# Nanobody variants against an ABM domain-containing protein from Pacificibacter

Target sequence: MKNIQIVETVTFRSFAGGNPQAVAQASNAMTPFLVRQTGFISRRLPVGDDGIWLDHVQWANMDAAQAAAKAISSAPKAETLLALIDIQSATMRHDTLINAQAT

Starting nanobody, numbered sequentially along the chain: EVQLQESGGGLVQAGGSLRLSCAASGRTSGVYFTGWFRQAPGKEREFVAEIDVFGGSIYYADSVKGRFTISRDNAKNTVYLQMNSLKPEDTAVYYCAAQRLGSDDYDYWGQGTQVTVSS

Predicted complex (target, then binder):
Amino acid sequence: MKNIQIVETVTFRSFAGGNPQAVAQASNAMTPFLVRQTGFISRRLPVGDDGIWLDHVQWANMDAAQAAAKAISSAPKAETLLALIDIQSATMRHDTLINAQAT
Amino acid sequence: EVQLQESGGGLVQAGGSLRLSCAASGRTSGVYFTGWFRQAPGKEREFVAEIDVFGGSIYYADSVKGRFTISRDNAKNTVYLQMNSLKPEDTAVYYCAAQRLGSDDYDYWGQGTQVTVSS
Repeated sequence: MKNIQIVETVTFRSFAGGNPQAVAQASNAMTPFLVRQTGFISRRLPVGDDGIWLDHVQWANMDAAQAAAKAISSAPKAETLLALIDIQSATMRHDTLINAQAT
Repeated sequence: EVQLQESGGGLVQAGGSLRLSCAASGRTSGVYFTGWFRQAPGKEREFVAEIDVFGGSIYYADSVKGRFTISRDNAKNTVYLQMNSLKPEDTAVYYCAAQRLGSDDYDYWGQGTQVTVSS
């Protein structure tokens, strides 16, 4: 239903090579935009030893995720982050959040 | 500059299916939305569907929901429009278009591909 929480994940490689600070800084610059989006819950951005990043965002529902994606084309810092992402490596998913625990 | 090349149009009977392709080349970085529009003779061009660069945000015109599916293959820089359950009113020239980050408009357009649905 429309109030089912959604986990949005994007996996990608970066053009920054071995410089995780550039990706981290560009990602952090998106925070003011993200926290203003209705239904934003959380974001985590791990990177694996293989150089694959996983941008993990939790939304209140699918409508919230879709509205944010439409708005991102005019977000002030989106161009800097997108320039660091190897789009040909990128995969996005929207998954239903079934269970979550936090400490 | 980004260039867009449509393919896959043709003649099909009502109830049939077609798959359109939009191959992007040139300066493809920074393109955020890719979309399909169509224009029937004597009518205004209308929005059909769009998909973001990650494949996660997808929008359809009400007239095609449930019948058309947009998808993308980033390794090939190609966006697809699968058109099922075609009706004569779907007859039009179909255009691929691209919107870059920083623009609110679709500024880049292909040449179009004709889709004709016979009754």

All structures and binding effects described here were predicted from computer models of the interface, and none was measured.

1. The first edit was V53T in CDR2, where the valine packed against the target's I87. The variant was predicted to bind worse and was dropped. T53 only grazed target L82 and I87, and nanobody Y59 lost its packing on target K70. Threonine has roughly valine's shape, but its hydroxyl was probably a poor match for these aliphatic neighbours.

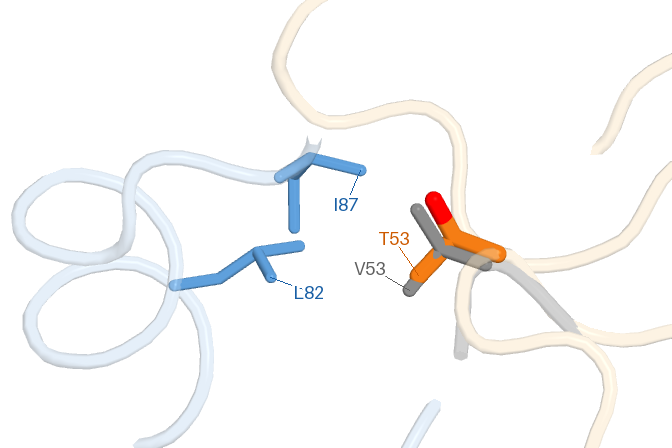
V53T beside target L82 and I87, with the old side chain in gray, the new one in orange and target residues in blue. Dashes in these pictures mark polar contacts in a single prediction; some don't hold up in repeat predictions, and the text doesn't count them.

2. Next came F54D and S57F, both in CDR2. F54 lay against a hydrophobic patch formed by target V10, L82, I85, I87, A90 and M92, while S57 just brushed target A69. The pair was predicted to destabilize the complex severely, and no reliable pose emerged. Putting a carboxylate on that patch seems the likely cause, though the effect of S57F could not be separated out.

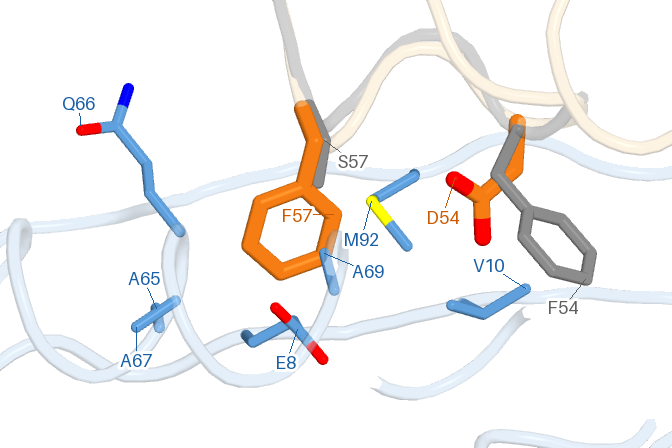
F54D and S57F laid onto the earlier design's pose, with target E8, V10, A65, Q66, A67, A69 and M92.

3. Y59N replaced a CDR2 tyrosine that hydrogen-bonded to the backbone of target Q66 and packed on K70. Predicted binding hardly moved, so the tyrosine stayed. N59 made only glancing contact with K70, while nanobody Y32 gained a hydrogen bond to the backbone of target A69. Either the tyrosine contributed little or the new bond offset its loss.

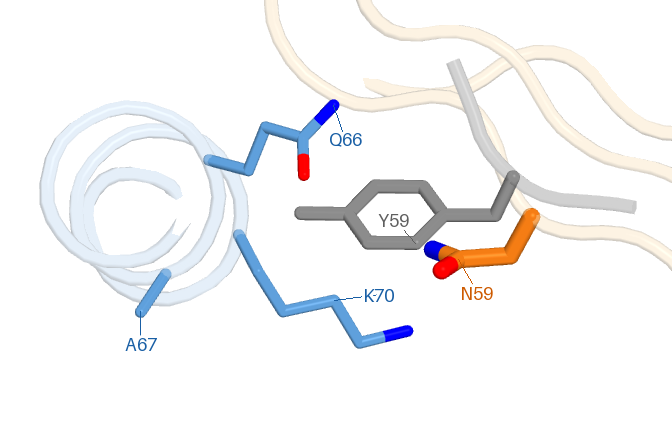
Y59N with target Q66, A67 and K70.

4. In CDR1, Y32L exchanged a ring resting on target I72 and S73 for an aliphatic side chain. The edit was computed to be neutral and was not kept. Leucine covered the same residues, suggesting that this packing did not require an aromatic. In CDR3, D104 gained a hydrogen bond to target S73 and L101 lost its packing on target L82.

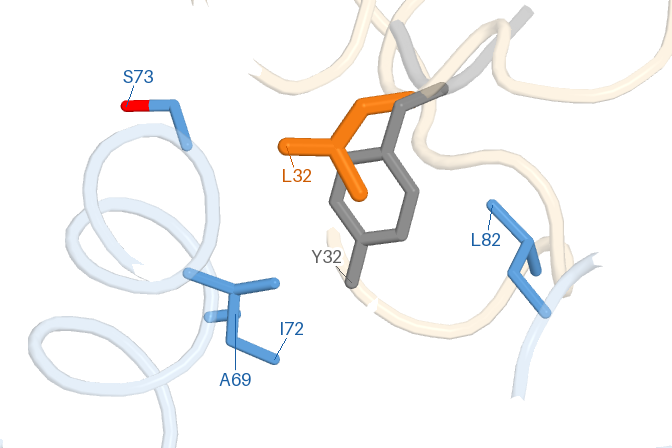
Y32L with target A69, I72, S73 and L82.

5. F54V put a smaller, still hydrophobic residue in place of the ring that covered target V10, L82, I85, I87, A90 and M92. By the model, this variant was far less likely to bind than the parent sequence, and it could not be placed with confidence. Hydrophobicity alone seemed insufficient: valine presumably lacked the reach and surface to span the patch.

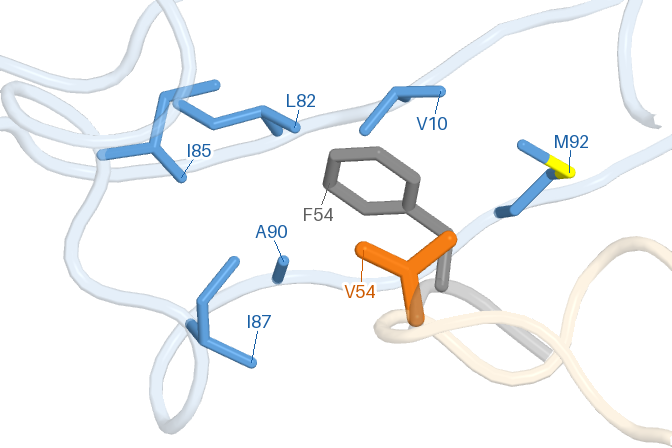
F54V with target V10, L82, I85, I87, A90 and M92.

6. D104Q removed the charge from a CDR3 residue that only skimmed target S74. It was predicted to leave binding essentially unchanged, and the parent sequence was retained. Glutamine met S74 just as lightly, as would be expected for a position on the rim of the interface.

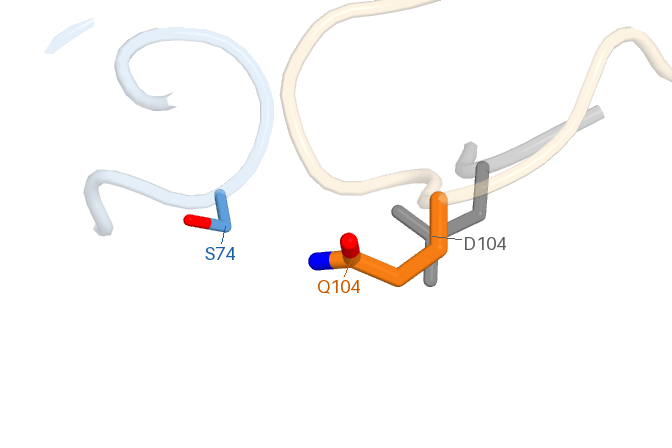
D104Q beside target S74.

7. This variant combined G30I in CDR1 with E50H in CDR2. G30 had marginal contact with target L82, and E50 formed a salt bridge with target K70. Together the edits were predicted to weaken binding, and neither was kept. I30 merely brushed target E79, and H50 found no stable partner. A mostly neutral histidine cannot replace a carboxylate opposite lysine, so the lost bridge is a plausible cause, although G30I may have contributed.

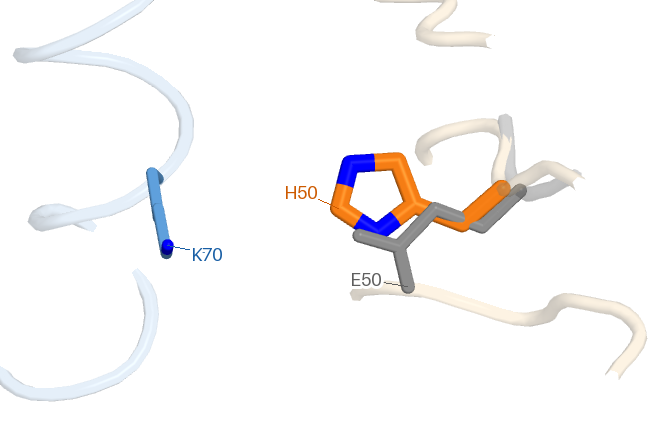
E50H with target K70.

8. S57V gave a branched, nonpolar side chain to the CDR2 position that had only grazed target A69. It was predicted to stabilize the complex, and the variant became the parent sequence. V57 packed on target Q66 and A69, though nanobody Y59 no longer packed on target K70. Valine probably filled space along the helix that serine had been too small and polar to use.

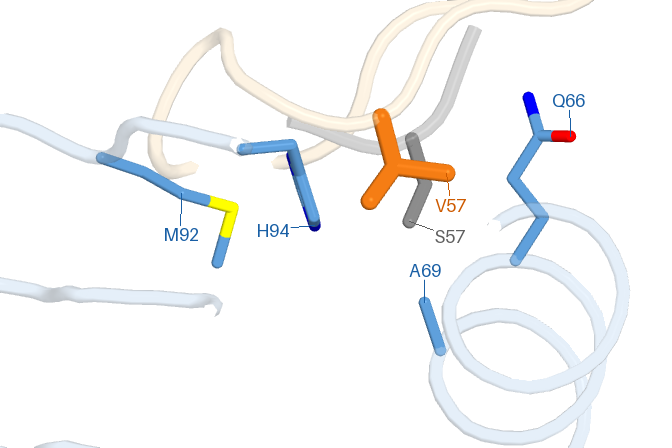
S57V with target Q66, A69, M92 and H94.

9. On that background, E50D shortened the acid paired with target K70, and F54P replaced the ring lying on target V10, I85, I87, A90 and M92. The combination was computed to be highly unfavorable, with no dependable pose, and was discarded. Proline would leave much of the patch bare and constrain the loop, and aspartate might fall short of the lysine. Given the result for F54V, losing the ring could have been enough, so little can be concluded about E50D.

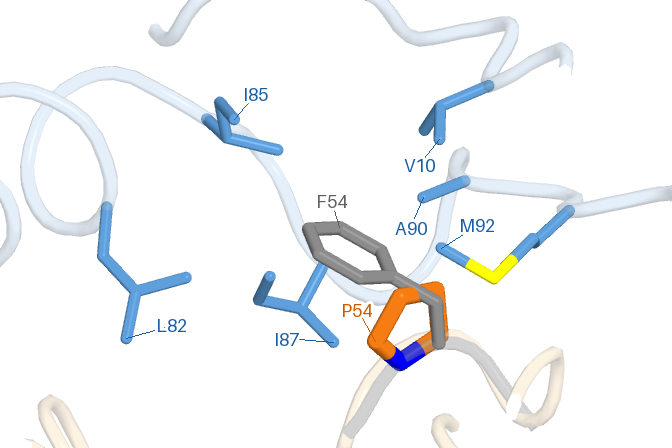
F54P laid onto the earlier design's pose, with target V10, L82, I85, I87, A90 and M92.

10. G56S added a side chain to a CDR2 glycine whose backbone hydrogen-bonded to target H94. The model predicted weaker binding, and glycine was retained. S56 packed on target M92, but the H94 bond disappeared, as did the packing of nanobody F33 on target A69 and of F54 on target I85. The loop may need glycine's compactness or backbone freedom to sit properly.

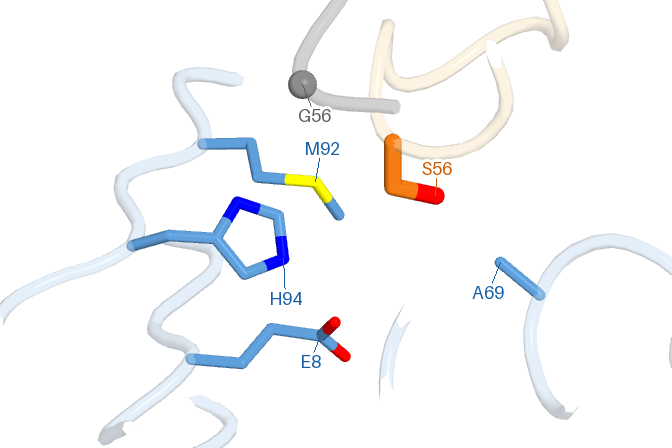
G56S with target E8, A69, M92 and H94.

11. G102Y introduced a large ring in CDR3, where the glycine shared a backbone-to-backbone hydrogen bond with target S73. This variant was predicted to bind worse and was set aside. Y102 preserved that bond, packed on target S74, A75 and P76, and hydrogen-bonded to the backbone of the latter two, while nanobody F33 lost its packing on target A69. The added contacts do not explain the result, though the rigid ring may have shifted the fit elsewhere.

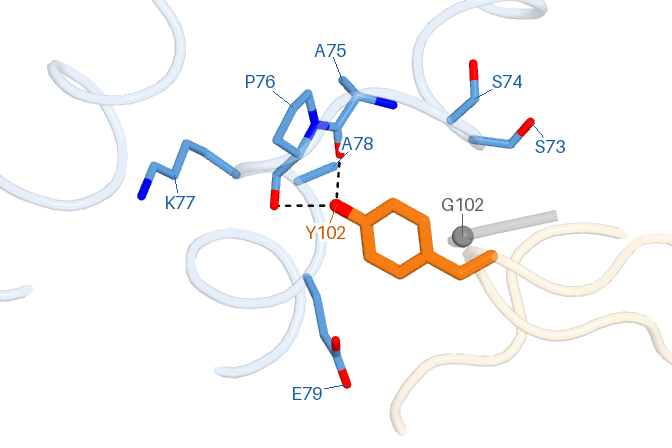
G102Y with target S73 through E79.

12. G102R placed a long, flexible, positive side chain on the same backbone partner of target S73. The predicted complex was about as stable as before, and the parent sequence stood. The backbone bond survived, and nanobody D104 gained a hydrogen bond to target S74. Arginine's side chain found no steady contact, so it appeared to be tolerated without adding much.

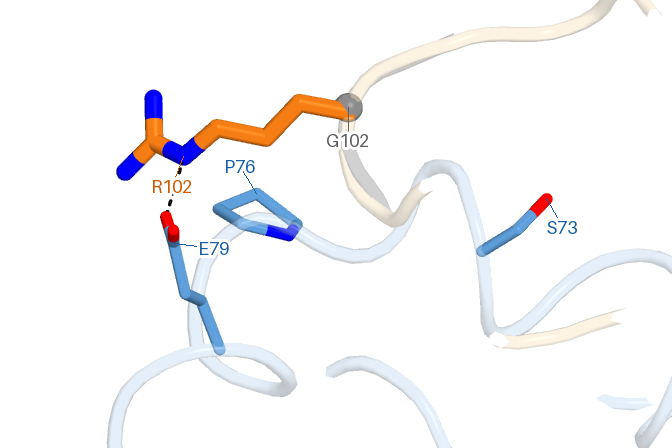
G102R with target S73, P76 and E79.

13. G102R was then paired with D52N in CDR2. In the parent sequence, D52 lightly touched target M92 and G102 held the backbone bond to target S73. The pair was predicted to strengthen binding, and both edits were carried forward. N52 remained marginal, but R102 kept the S73 bond and added one to the backbone of target P76. Nanobody F54 packed on target L82 again, and V57 reached target M92. Since G102R alone had been neutral, the gain probably came from D52N or from the combination. Removing a charge next to the hydrophobic patch may have let CDR2 settle closer.

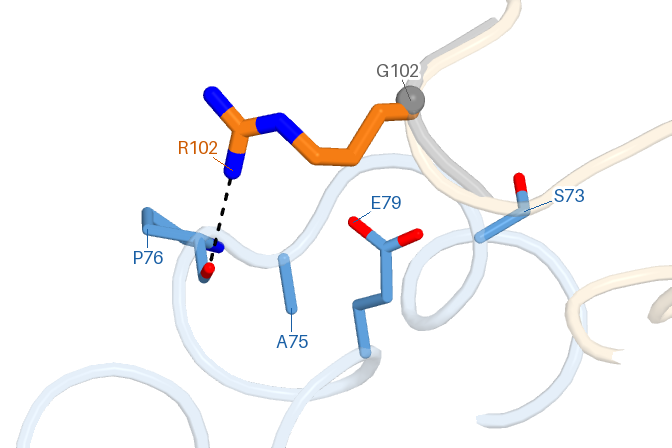
G102R in the variant that also carried D52N, with target S73, A75, P76 and E79.

14. V53I lengthened the CDR2 side chain resting on target I87. It made no appreciable difference to predicted binding and was not adopted. I53 still packed on I87, and nanobody Y32 gained contact with target L82, while Y59 lost its packing and hydrogen bond at target Q66. Taken with V53T, this suggested that nonpolar character mattered more here than exact size.

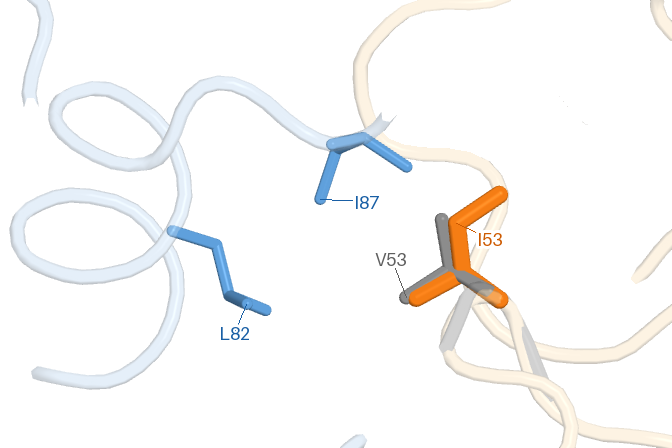
V53I with target L82 and I87.

15. F33I replaced the CDR1 ring that packed on target K70. The edit was computed to be favorable and entered the parent sequence. I33 itself only brushed target K70 and S73, but nanobody E50 now packed on K70, and Y32 packed on S73 and hydrogen-bonded to the backbone of target A69. Nanobody V57 lost its packing on target A69 and M92, and Y59 lost its bond to the Q66 backbone. The benefit was probably indirect, with the smaller side chain letting its neighbours approach the helix.

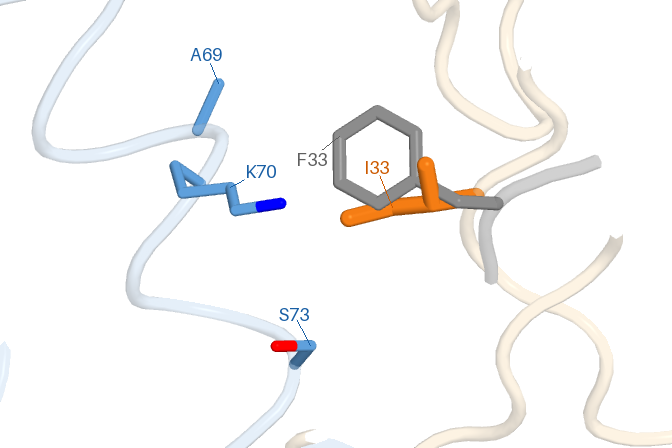
F33I with target A69, K70 and S73.

16. G56S was tried on this newer parent sequence, in which the glycine made only slight contact with target M92. It was predicted to destabilize the complex greatly and was rejected. S56 grazed target Q66, A69, M92 and H94. Nanobody V57 gained packing on target A69 and L101 on target I72, and the backbone of framework A75 hydrogen-bonded to target Q88. However, E50 lost both its salt bridge and its packing with target K70, and F54 lost target L82. As before, serine seemed to disturb contacts well beyond its own position.

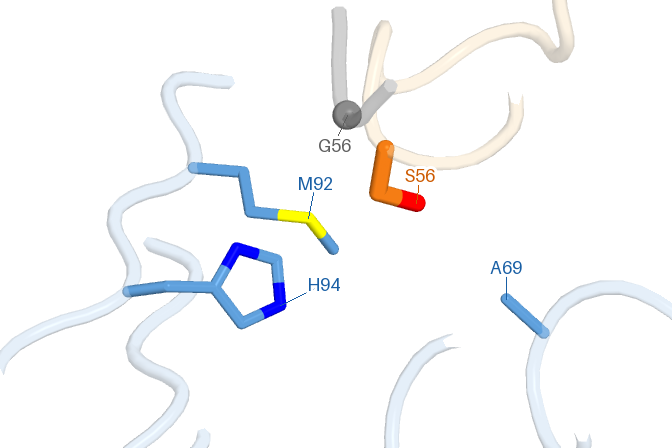
G56S in the newer parent sequence, with target A69, M92 and H94.

The best design overall carried F33I, D52N, S57V and G102R. It was predicted to bind far better than the starting nanobody, with a confidently modelled interface.

Final sequence: EVQLQESGGGLVQAGGSLRLSCAASGRTSGVYITGWFRQAPGKEREFVAEINVFGGVIYYADSVKGRFTISRDNAKNTVYLQMNSLKPEDTAVYYCAAQRLRSDDYDYWGQGTQVTVSS

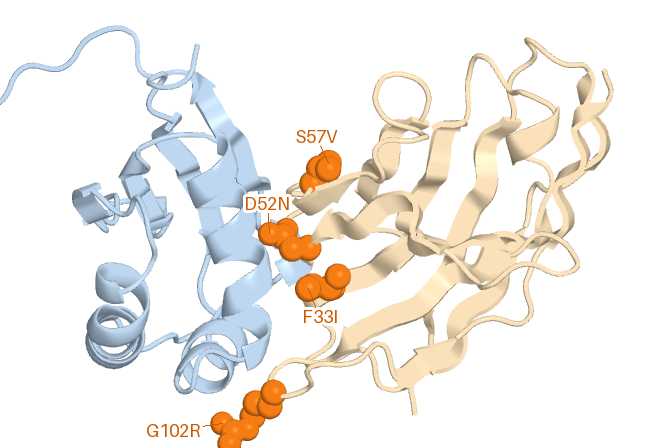
The final complex, with the target in pale blue, the nanobody in pale orange and the side chains that differ from the start as orange spheres.

The predictions favor, above all, a large hydrophobic side chain at nanobody position 54. In the final model, F54 covered target V10, L82, I85, I87, A90 and M92 and shared a backbone hydrogen bond with M92. Around it, they favor valine or isoleucine at 53 against target I87, glycine at 56, valine at 57 and, at least alongside R102, a neutral asparagine at 52.

Along the target helix, the models favor E50 paired with K70, isoleucine over phenylalanine at nanobody position 33, and tyrosine or leucine at 32 against target I72 and S73. In CDR3, L101 packed on target S73, A78, E79 and L82, while R102 bonded to the backbone of S73 and P76 and, in the final model, formed a salt bridge with E79. Nanobody I58 on the helix and framework N74 at target I87 also made contacts but, like L101, were never varied. Positions 59 and 104 tolerated the amides tried there.

The predictions argue against a small or charged residue at nanobody position 54, threonine at 53, serine at 56, tyrosine at 102 and, less certainly, giving up the acid at 50.